# Fitting an antibody to a Halorubrum PadR-family protein

The surface this antibody covers is a mostly helical patch on a Halorubrum transcription regulator with a PadR N-terminal domain. Acidic side chains run along one helix, flanked by lysines and leucines, and lead into a loop carrying a glycine and a proline.

Target sequence: MSSDSTTPTTDPETHRIRHTDLTMFQIDILAVCARLEASLGEVKGLAIKDGLEDVIGKPVNHGRLYPNLDELATKGLIEKGKIDDRSNSYRVTQEGFRVLDERRDHIARAIDGGA

Starting antibody Fv: VH: EVKLLESGPGLVAPSESLSITCTISGFSLSDYQISWIRQPPGKGLEWLGVIYPDGEAYFNSLFKSRLSITRDNSKSQVFLEMDSLQTDDTAMYYCAKKGFGFGFAYWGQGTSVTVSS VL: EIVMTQSPKFMSTSIGDRVNITCKATQNILDAVTWYQQKPGQSPQALIFLASSRYTGVPARFTGSGSGTDFTLTINNVKSEDLADYFCLQDLDVPYTFGSGTKLEIK

Structure prediction before any mutation:
Amino acid sequence: MSSDSTTPTTDPETHRIRHTDLTMFQIDILAVCARLEASLGEVKGLAIKDGLEDVIGKPVNHGRLYPNLDELATKGLIEKGKIDDRSNSYRVTQEGFRVLDERRDHIARAIDGGA
Amino acid sequence: EVKLLESGPGLVAPSESLSITCTISGFSLSDYQISWIRQPPGKGLEWLGVIYPDGEAYFNSLFKSRLSITRDNSKSQVFLEMDSLQTDDTAMYYCAKKGFGFGFAYWGQGTSVTVSS
Amino acid sequence: EIVMTQSPKFMSTSIGDRVNITCKATQNILDAVTWYQQKPGQSPQALIFLASSRYTGVPARFTGSGSGTDFTLTINNVKSEDLADYFCLQDLDVPYTFGSGTKLEIK
């Protein structure tokens, strides 16, 4: 089947979040959360904040972080769980990993002589 | 096996400058922030400042005009410099590393600095 | 700047007692509180992180509670080895700030 259609179609997959729909900060949130999940298990927002500060090399304001975590959760890229009724944990979803993968592939194509 | 070790001059005359070195091991300094904290004798802890991986430093406003924090990643060292010392700058000086959500999880043993004529 | 008001400054207690030490922040700091124990002649050692979670190796008699602005470290069944200074830290935003400390003495 040809993939070179110029006519837009509406199907469930045309509503997928693409890596270009996220800010660099949101991509960094996903990457840091995924890395910390592998080492810590349960990842709280303040752990993501500390991890982001090391990656970005600057303080990260909690008033910037938590709205972005909520946006990523609303987009289905990160899942908010409850550790107990007082604390939230965060986990990158399968869709979140797909977006990270898409970003990685995009950069790799640019480096290998694409644009 | 994260370790931090402070090394300083011990005794400093009033109005002189202080230079303390924090030597780290067990992690790559290029990837992590490091803070300096001091404790005057018989008193509480005072956070002095932090240096981030990109070399940018942030300071407690009470000390900002007298402090400099720098890093040398190739030597795994962080440096604290403080100008115009007075006797009330006498304290134990610590470097410390944050954990991810754990506050300052790793502390050096501290180095004692006495400011006296 | 976020000020951490710690109380009491000094407490004398008996072995087996329950002790409460409080820190109050001047603004909402979520659960960004760490509690430290400092025994005489030693560096501070962490007890509780994220307001209520114990560091590995910390006895269960140490508990932390609170969120937002009001935080409490509770020591149940005090032992002689708990003779120390205790401090809270907020590390939500720079500048990071410590509570003024609580000296715990055992009768």
């Amino acid at each position: 089947m040809s993939s070179d259609s110029t006519t837009p179609t509406t199907d469930p997959e045309t509503h997928r979040i693409r890596h270009t729909d996220l800010t660099m900060f949101q991509i960094d949130i996903l990457a840091v959360c995924a890395r910390l999940e592998a080492s810590l298990g349960e990842v709280k927002g303040l752990a993501i904040k500390d991890g982001l500060e090391d990656v970005i090399g600057k303080p990260v304001n909690h008033g910037r972080l938590y709205p972005n975590l909520d946006e990523l959760a609303t987009k289905g890229l990160i899942e908010k769980g409850k550790i107990d009724d007082r604390s939230n944990s965060y986990r990158v979803t399968q869709e979140g990993f797909r977006v990270l993968d898409e970003r990685r592939d995009h950069i790799a194509r640019a480096i290998d002589g694409g644009a | 096996e994260v370790k931090l070790l402070e090394s300083g001059p011990g005794l400093v005359a009033p109005s002189e400058s202080l230079s303390i070195t924090c030597t780290i091991s067990g992690f790559s300094l290029s990837d992590y922030q490091i803070s300096w904290i001091r404790q005057p004798p018989g008193k509480g802890l005072e956070w002095l400042g932090v240096i981030y991986p990109d070399g940018e430093a942030y300071f407690n406003s009470l000390f900002k005009s007298r402090l400099s924090i720098t890093r040398d990643n190739s030597k795994s060292q962080v440096f604290l410099e403080m100008d115009s010392l007075q006797t009330d700058d006498t304290a134990m000086y610590y470097c410390a590393k944050k954990g991810f959500g754990f506050g300052f999880a790793y502390w050096g043993q501290g180095t004692s600095v006495t400011v006296s004529s | 700047e976020i000020v951490m008001t710690q109380s009491p400054k000094f407490m004398s207690t008996s072995i087996g007692d329950r002790v409460n030490i409080t820190c109050k922040a001047t603004q909402n700091i979520l659960d960004a509180v760490t509690w430290y124990q400092q025994k005489p002649g030693q560096s501070p050692q962490a007890l509780i992180f994220l307001a209520s979670s114990r560091y590995t190796g910390v006895p269960a008699r140490f508990t932390g509670s609170g969120s937002g602005t009001d935080f409490t470290l509770t020591i149940n069944n005090v032992k002689s080895e708990d003779l120390a200074d205790y401090f809270c830290l907020q590390d939500l935003d720079v500048p990071y700030t410590f509570g003024s400390g609580t000296k715990l003495e055992i009768k």

Antibody residues are marked VH or VL, and numbering is sequential along each chain. Every structure and binding outcome here comes from computation rather than experiment. Each mutant is compared with the reference, the best design up to that point.

## 1. VH Y58→L + VH K98→N

Is predicted binding weaker or stronger with these mutations?

Result: Far weaker. In the reference, VH Y58 rests against target P59, and VH K98 forms a salt bridge with target D50. Leucine offers no flat ring and asparagine no positive charge. The mutant cannot be placed reliably on the target, and either loss could be responsible.

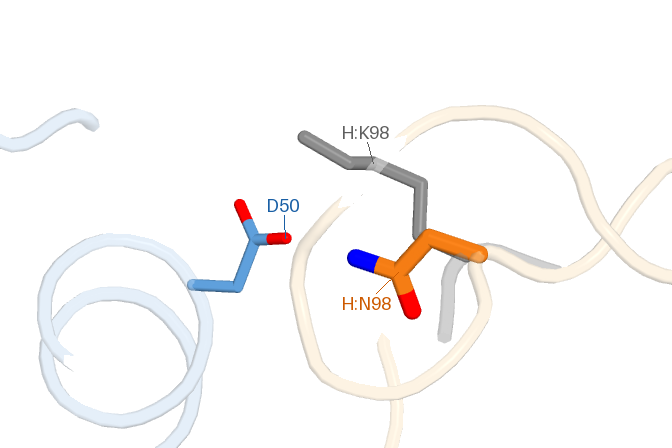
VH K98→N overlaid on the reference pose near target D50, with the old side chain gray, the new one orange and target residues blue. Only one of the repeated predictions is pictured each time, with dashes for its possible hydrogen bonds; a bond that most other predictions lack is treated as absent in the text.

## 2. VH F100→L + VH G101→R

What does this pair do to the modelled strength of the complex?

Result: Nothing notable, so the reference stays. VH F100 lies against target L36, A47, D50 and G51, whereas leucine meets target L40 instead. The VH G101 backbone hydrogen bond to target D50 disappears, and arginine only grazes the surface. Gains elsewhere may compensate, including a hydrogen bond from VH Y52 to target E53 and a salt bridge from VH D54 to target K58.

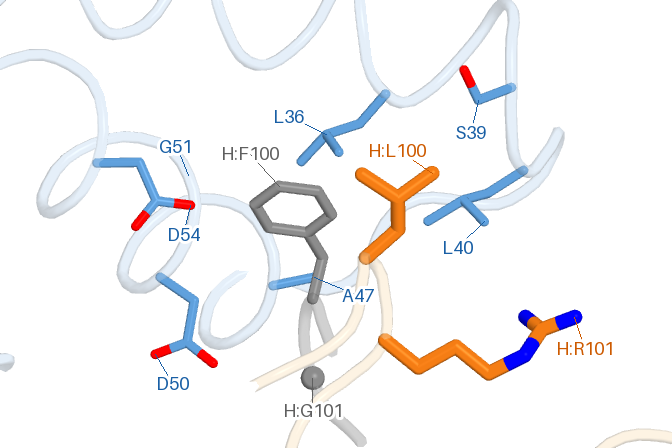
VH F100→L + VH G101→R among target residues including L36, L40, A47 and D50.

## 3. VH D54→T + VL D31→I + VL D93→W

Is there any predicted binding penalty here?

Result: None, and no bonus either, so the reference stays. VH T54 adds a hydrogen bond to the target G57 backbone. VL I31 still touches target K44 but loses the salt bridge, and VL W93 still touches target H62 but loses the hydrogen bond. Gains and losses plausibly cancel.

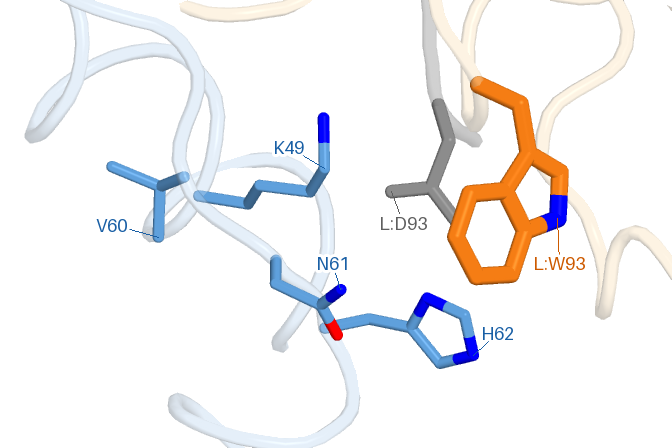
VL D93→W with target K49, V60, N61 and H62.

## 4. VH K98→D + VL L30→I + VL D93→P

Keep or toss these mutations, as far as binding goes?

Result: Toss; predicted binding is much worse, with no dependable pose. Aspartate at VH 98 would face target D50 with a like charge. Proline cannot reproduce the VL D93 side chain's polar chemistry beside target H62, and isoleucine reshapes the contact with target Y66. Repulsion is a reasonable suspect, but it is not isolated.

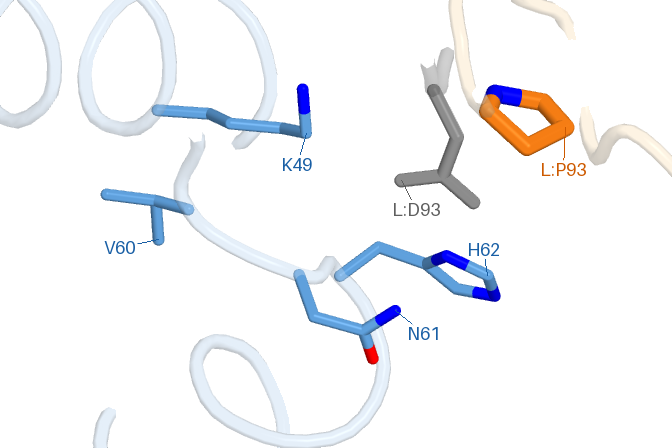
VL D93→P overlaid on the reference pose, with target K49, V60, N61 and H62.

## 5. VH P53→Q

Would swapping the reference for this mutant improve predicted binding?

Result: No, it is a setback. VH P53 sits against target G57, while the glutamine mutant has no clear placement. Proline restricts the backbone, so it may hold CDR-H2 in a shape that fits the target loop.

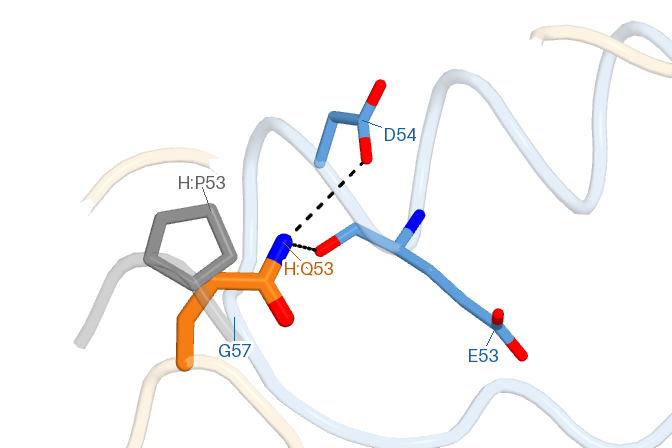
VH P53→Q with target E53, D54 and G57.

## 6. VH Y58→W + VL D93→L

Should we expect a weaker or a stronger binder?

Result: A much weaker one is predicted, and its pose is uncertain. Tryptophan enlarges the ring that meets target P59, and leucine removes the side chain's ability to hydrogen-bond with target H62. Mutant 3 loses that bond without a net penalty, which casts some suspicion on the larger ring.

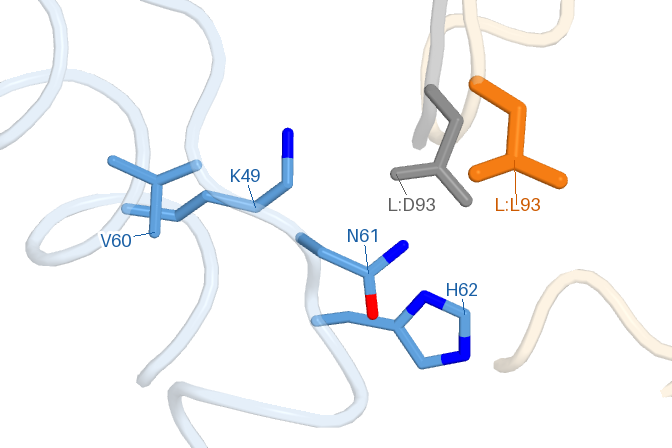
VL D93→L overlaid on the reference pose, with target K49, V60, N61 and H62.

## 7. VL L50→R + VL S53→F + VL L92→V

What do these mutations do to the predicted strength of the complex?

Result: They weaken it greatly, leaving no trustworthy pose. In the reference, VL L50 contacts target K44 and L46, and VL S53 skims target K44. VL L92 touches target H62 and bonds through its backbone to target K49. Arginine may be repelled by target K44, though the other mutations could also contribute.

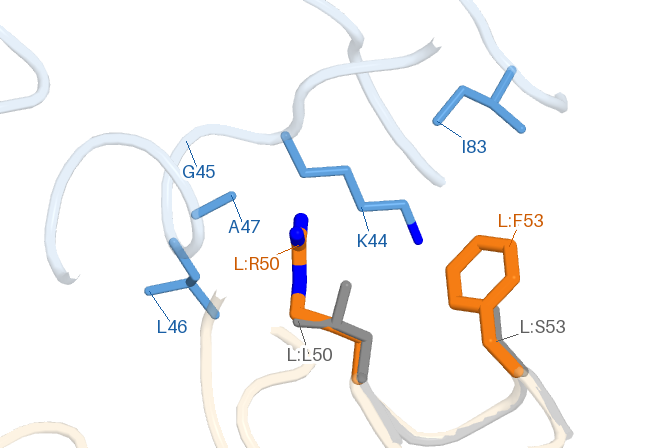
VL L50→R + VL S53→F overlaid on the reference pose, with target residues including K44 and L46.

## 8. VH E56→A + VH G99→W + VH G101→R

Does this combination carry a binding penalty?

Result: Yes, a large predicted one, and the pose is unresolved. VH E56 has no consistent contact to lose, while VH G99 brushes target D50 and VH G101 hydrogen-bonds to it. Two bulky replacements may crowd or reshape CDR-H3. The same arginine is tolerated in mutant 2, so context appears to matter.

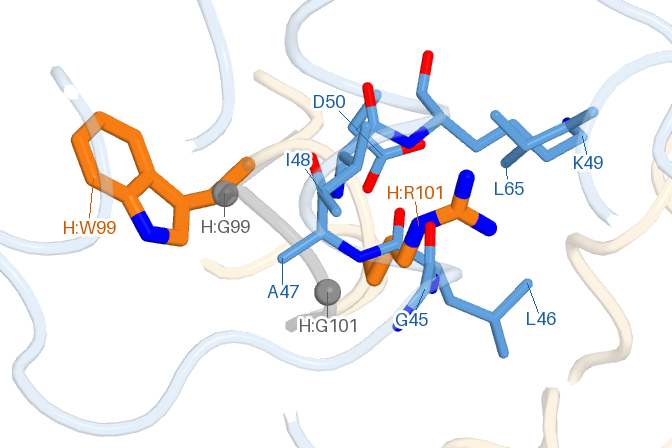
VH G99→W + VH G101→R overlaid on the reference pose, with target residues including L46, K49 and D50.

## 9. VH G99→Q

For binding, is this a mutation to keep or toss?

Result: Keep; predicted binding improves, and this mutant becomes the reference. Glutamine, like glycine, only brushes target D50. Elsewhere, VH Q33 gains a hydrogen bond and close contact with target D54, VH K98 settles against target D50, and VH D54 eases away from target G57. The benefit may be indirect, with glutamine steadying CDR-H3 by allowing fewer backbone shapes.

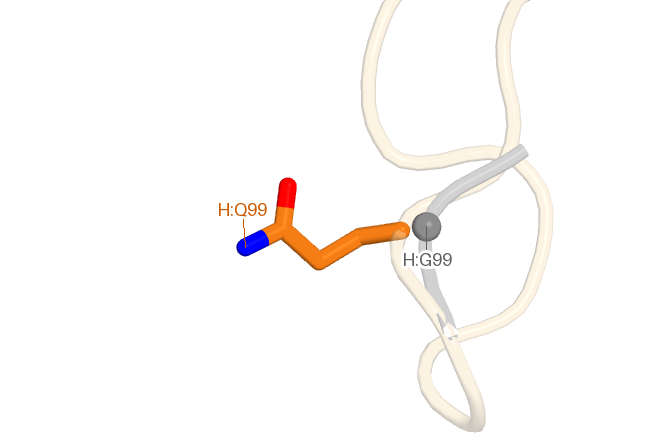
VH G99→Q, with no target residue close enough to be drawn.

## 10. VH G101→A

Would adopting this mutant improve the modelled hold on the target?

Result: No, it is a major setback. Glycine's backbone hydrogen-bonds to target D50, and adding just a methyl group leaves no reliable pose. This loop arrangement may need glycine's small size or flexibility. Mutant 2 perhaps escapes that requirement because its neighboring residue and contacts also change.

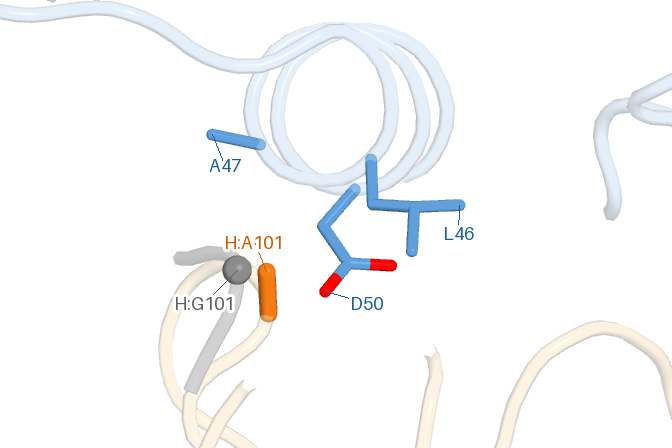
VH G101→A with target L46, A47 and D50.

## 11. VH D54→N

Weaker or stronger: what is the prediction for this mutant?

Result: Neither, so the reference stays. Aspartate lightly touches target I56 and G57, and the similarly sized asparagine sits more closely against target G57. The negative charge at this CDR-H2 position seems dispensable.

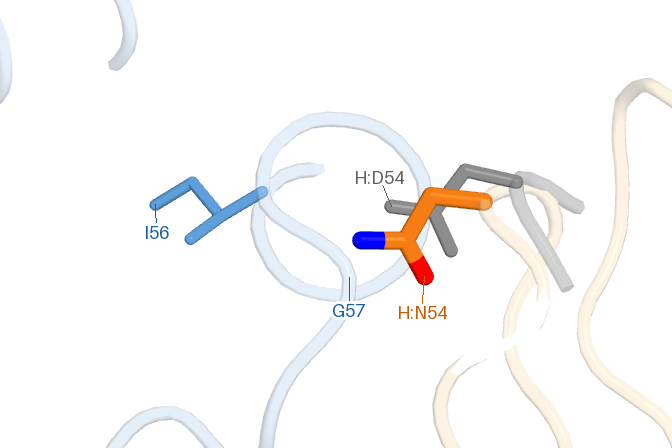
VH D54→N with target I56 and G57.

## 12. VH P53→V + VL S52→N + VL Y96→Q

How does this trio affect the computed strength of the complex?

Result: It weakens it sharply, and no convincing placement emerges. In the reference, VH P53 now rests on target D54, VL Y96 hydrogen-bonds to target K49 and E53, and VL S52 has no steady partner. Losing proline may hurt as in mutant 5, and glutamine may lack tyrosine's reach.

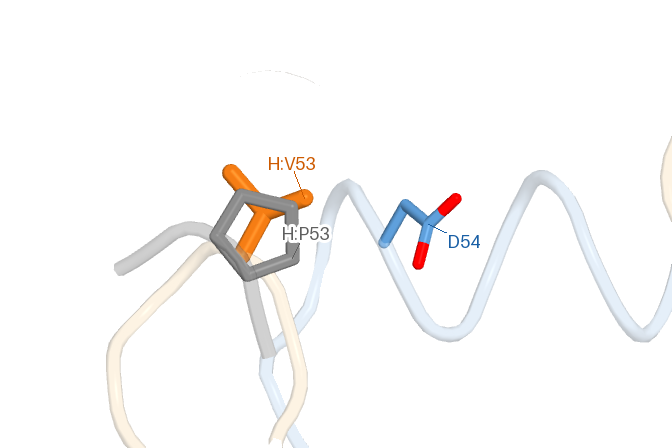
VH P53→V overlaid on the reference pose, with target D54.

## 13. VH D54→N + VH F102→M + VL S52→N

Do these mutations cost any predicted binding?

Result: No, they bring a bonus, and all three enter the reference. VH N54 only skims target I56 and G57, VH M102 gains a faint contact with target D50, and VL N52 remains without a steady partner. The close packing gained by VH Q33 and VH K98 in mutant 9 is lost. These contacts do not explain the improvement. VH D54→N is neutral alone, which points to the other mutations or their combination.

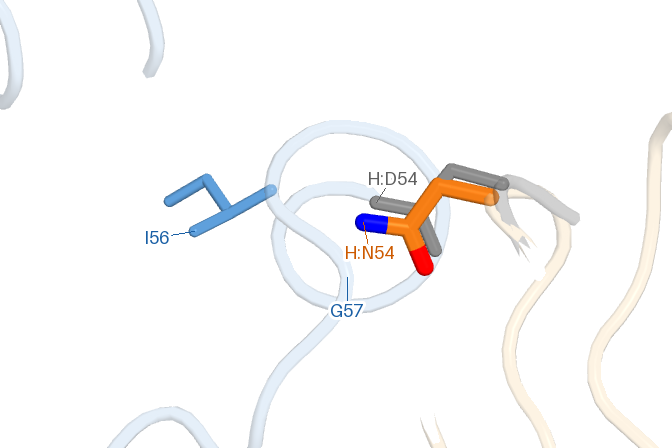
VH D54→N beside target I56 and G57.

## 14. VH D31→K + VH Y32→F + VH K98→F

On binding grounds, do we keep or toss this set?

Result: Toss; modelled binding falls steeply, and the pose is uncertain. The original CDR-H1 residues make only glancing contact with target D54, whereas phenylalanine at VH 98 cannot form the salt bridge to target D50. Asparagine, aspartate and phenylalanine there all accompany large losses, suggesting that the lysine matters, although none is tested alone.

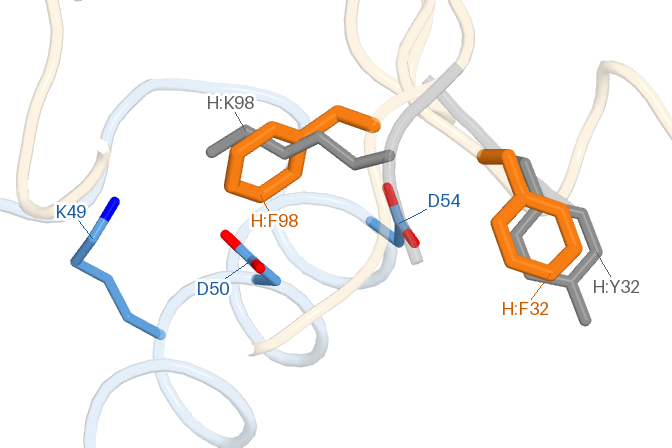
VH Y32→F + VH K98→F overlaid on the reference pose, with target K49, D50 and D54.

## 15. VH F100→I + VL V94→P + VL Y96→D

Would replacing the reference with this mutant improve expected binding?

Result: No, it is a large setback. VH I100 keeps contact with target L36, A47 and D50 but loses target G51. VL P94, like valine, meets target P59. VL D96 loses tyrosine's hydrogen bond to target E53 and finds no steady partner. A short acidic side chain seems ill suited to that glutamate, though its share of the loss is unknown.

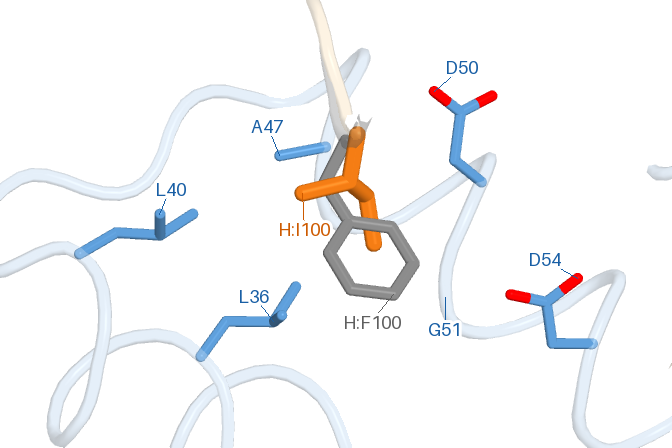
VH F100→I with target residues including L36, A47, D50 and G51.

## 16. VH F100→M + VH G101→L + VL L92→N

Is this binder predicted to be weaker or stronger?

Result: Far weaker, with no settled pose. Methionine replaces the ring lying against target L36 and A47, leucine adds bulk where glycine bonds to target D50, and asparagine replaces a nonpolar contact with target H62. Mutant 10 makes the lost glycine a plausible cause.

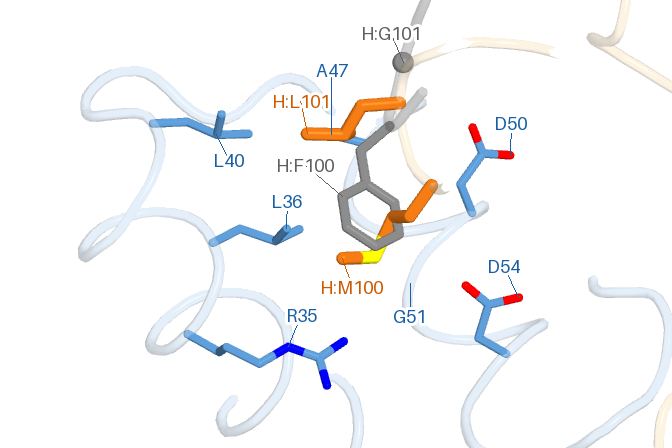
VH F100→M + VH G101→L with target residues including L36, L40, A47 and D50.

## 17. VL S53→D + VL P95→E

What does this pair do to the predicted strength of the complex?

Result: It strengthens it, and both mutations are kept. VL S53 has no steady contact in the reference, but aspartate forms a salt bridge with target K44. VL 95 has no steady partner before or after, though removing proline may let CDR-L3 adjust. VL D93 gains a hydrogen bond to target N61 and VH N54 gains one to the target G57 backbone, while VL Y96 loses its bond to target E53. The salt bridge is an attractive explanation, but neither mutation is tested alone.

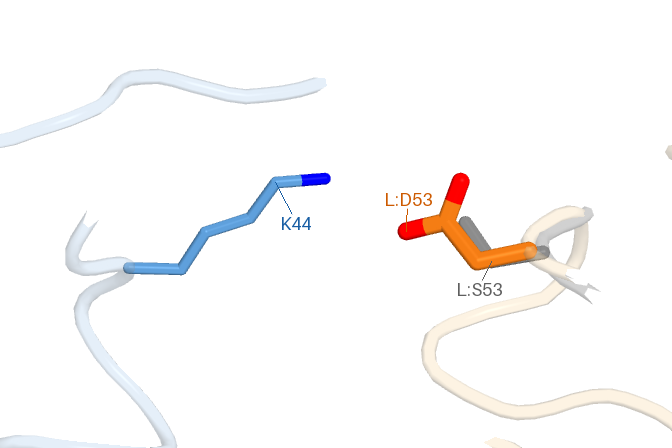
VL S53→D with target K44.

## What this target wants

The best design is mutant 17, predicted to bind far better than the start, with a confidently modelled interface. It carries VH D54→N + VH G99→Q + VH F102→M + VL S52→N + VL S53→D + VL P95→E.

Final sequence: VH: EVKLLESGPGLVAPSESLSITCTISGFSLSDYQISWIRQPPGKGLEWLGVIYPNGEAYFNSLFKSRLSITRDNSKSQVFLEMDSLQTDDTAMYYCAKKQFGMGFAYWGQGTSVTVSS VL: EIVMTQSPKFMSTSIGDRVNITCKATQNILDAVTWYQQKPGQSPQALIFLANDRYTGVPARFTGSGSGTDFTLTINNVKSEDLADYFCLQDLDVEYTFGSGTKLEIK

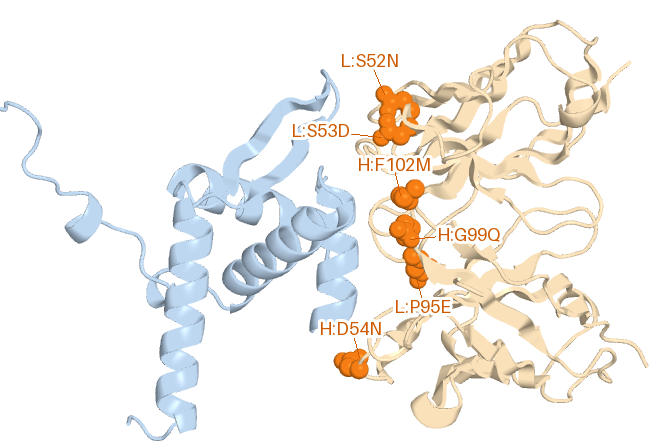
The whole final complex, with the target pale blue, the binder pale orange and side chains that differ from the start as orange spheres.

The predictions favor complementary charges: lysine at VH 98 for target D50, and aspartate at VL 53 for target K44. Polar side chains add hydrogen bonds, from VH Q33 to target E53 and D54, and from VL D93 to target N61 and H62.

Around these, the favored designs keep aromatic and nonpolar contacts. VH F100 covers target L36 and A47, VH Y52 and VH Y58 meet the loop at target P59, and leucines at VL 30, 50 and 92 meet target Y66, L46 and H62, respectively. Loop shape appears to matter too, since single mutations support proline at VH 53, glutamine at VH 99 and glycine at VH 101. VH 54 accepts several small polar side chains.

The predictions argue against replacing VH P53 or VH G101 in isolation. With less certainty, because the mutations come in groups, they also discourage removing the charge at VH 98, replacing the tyrosines at VH 58 and VL 96, or placing a positive side chain beside target K44.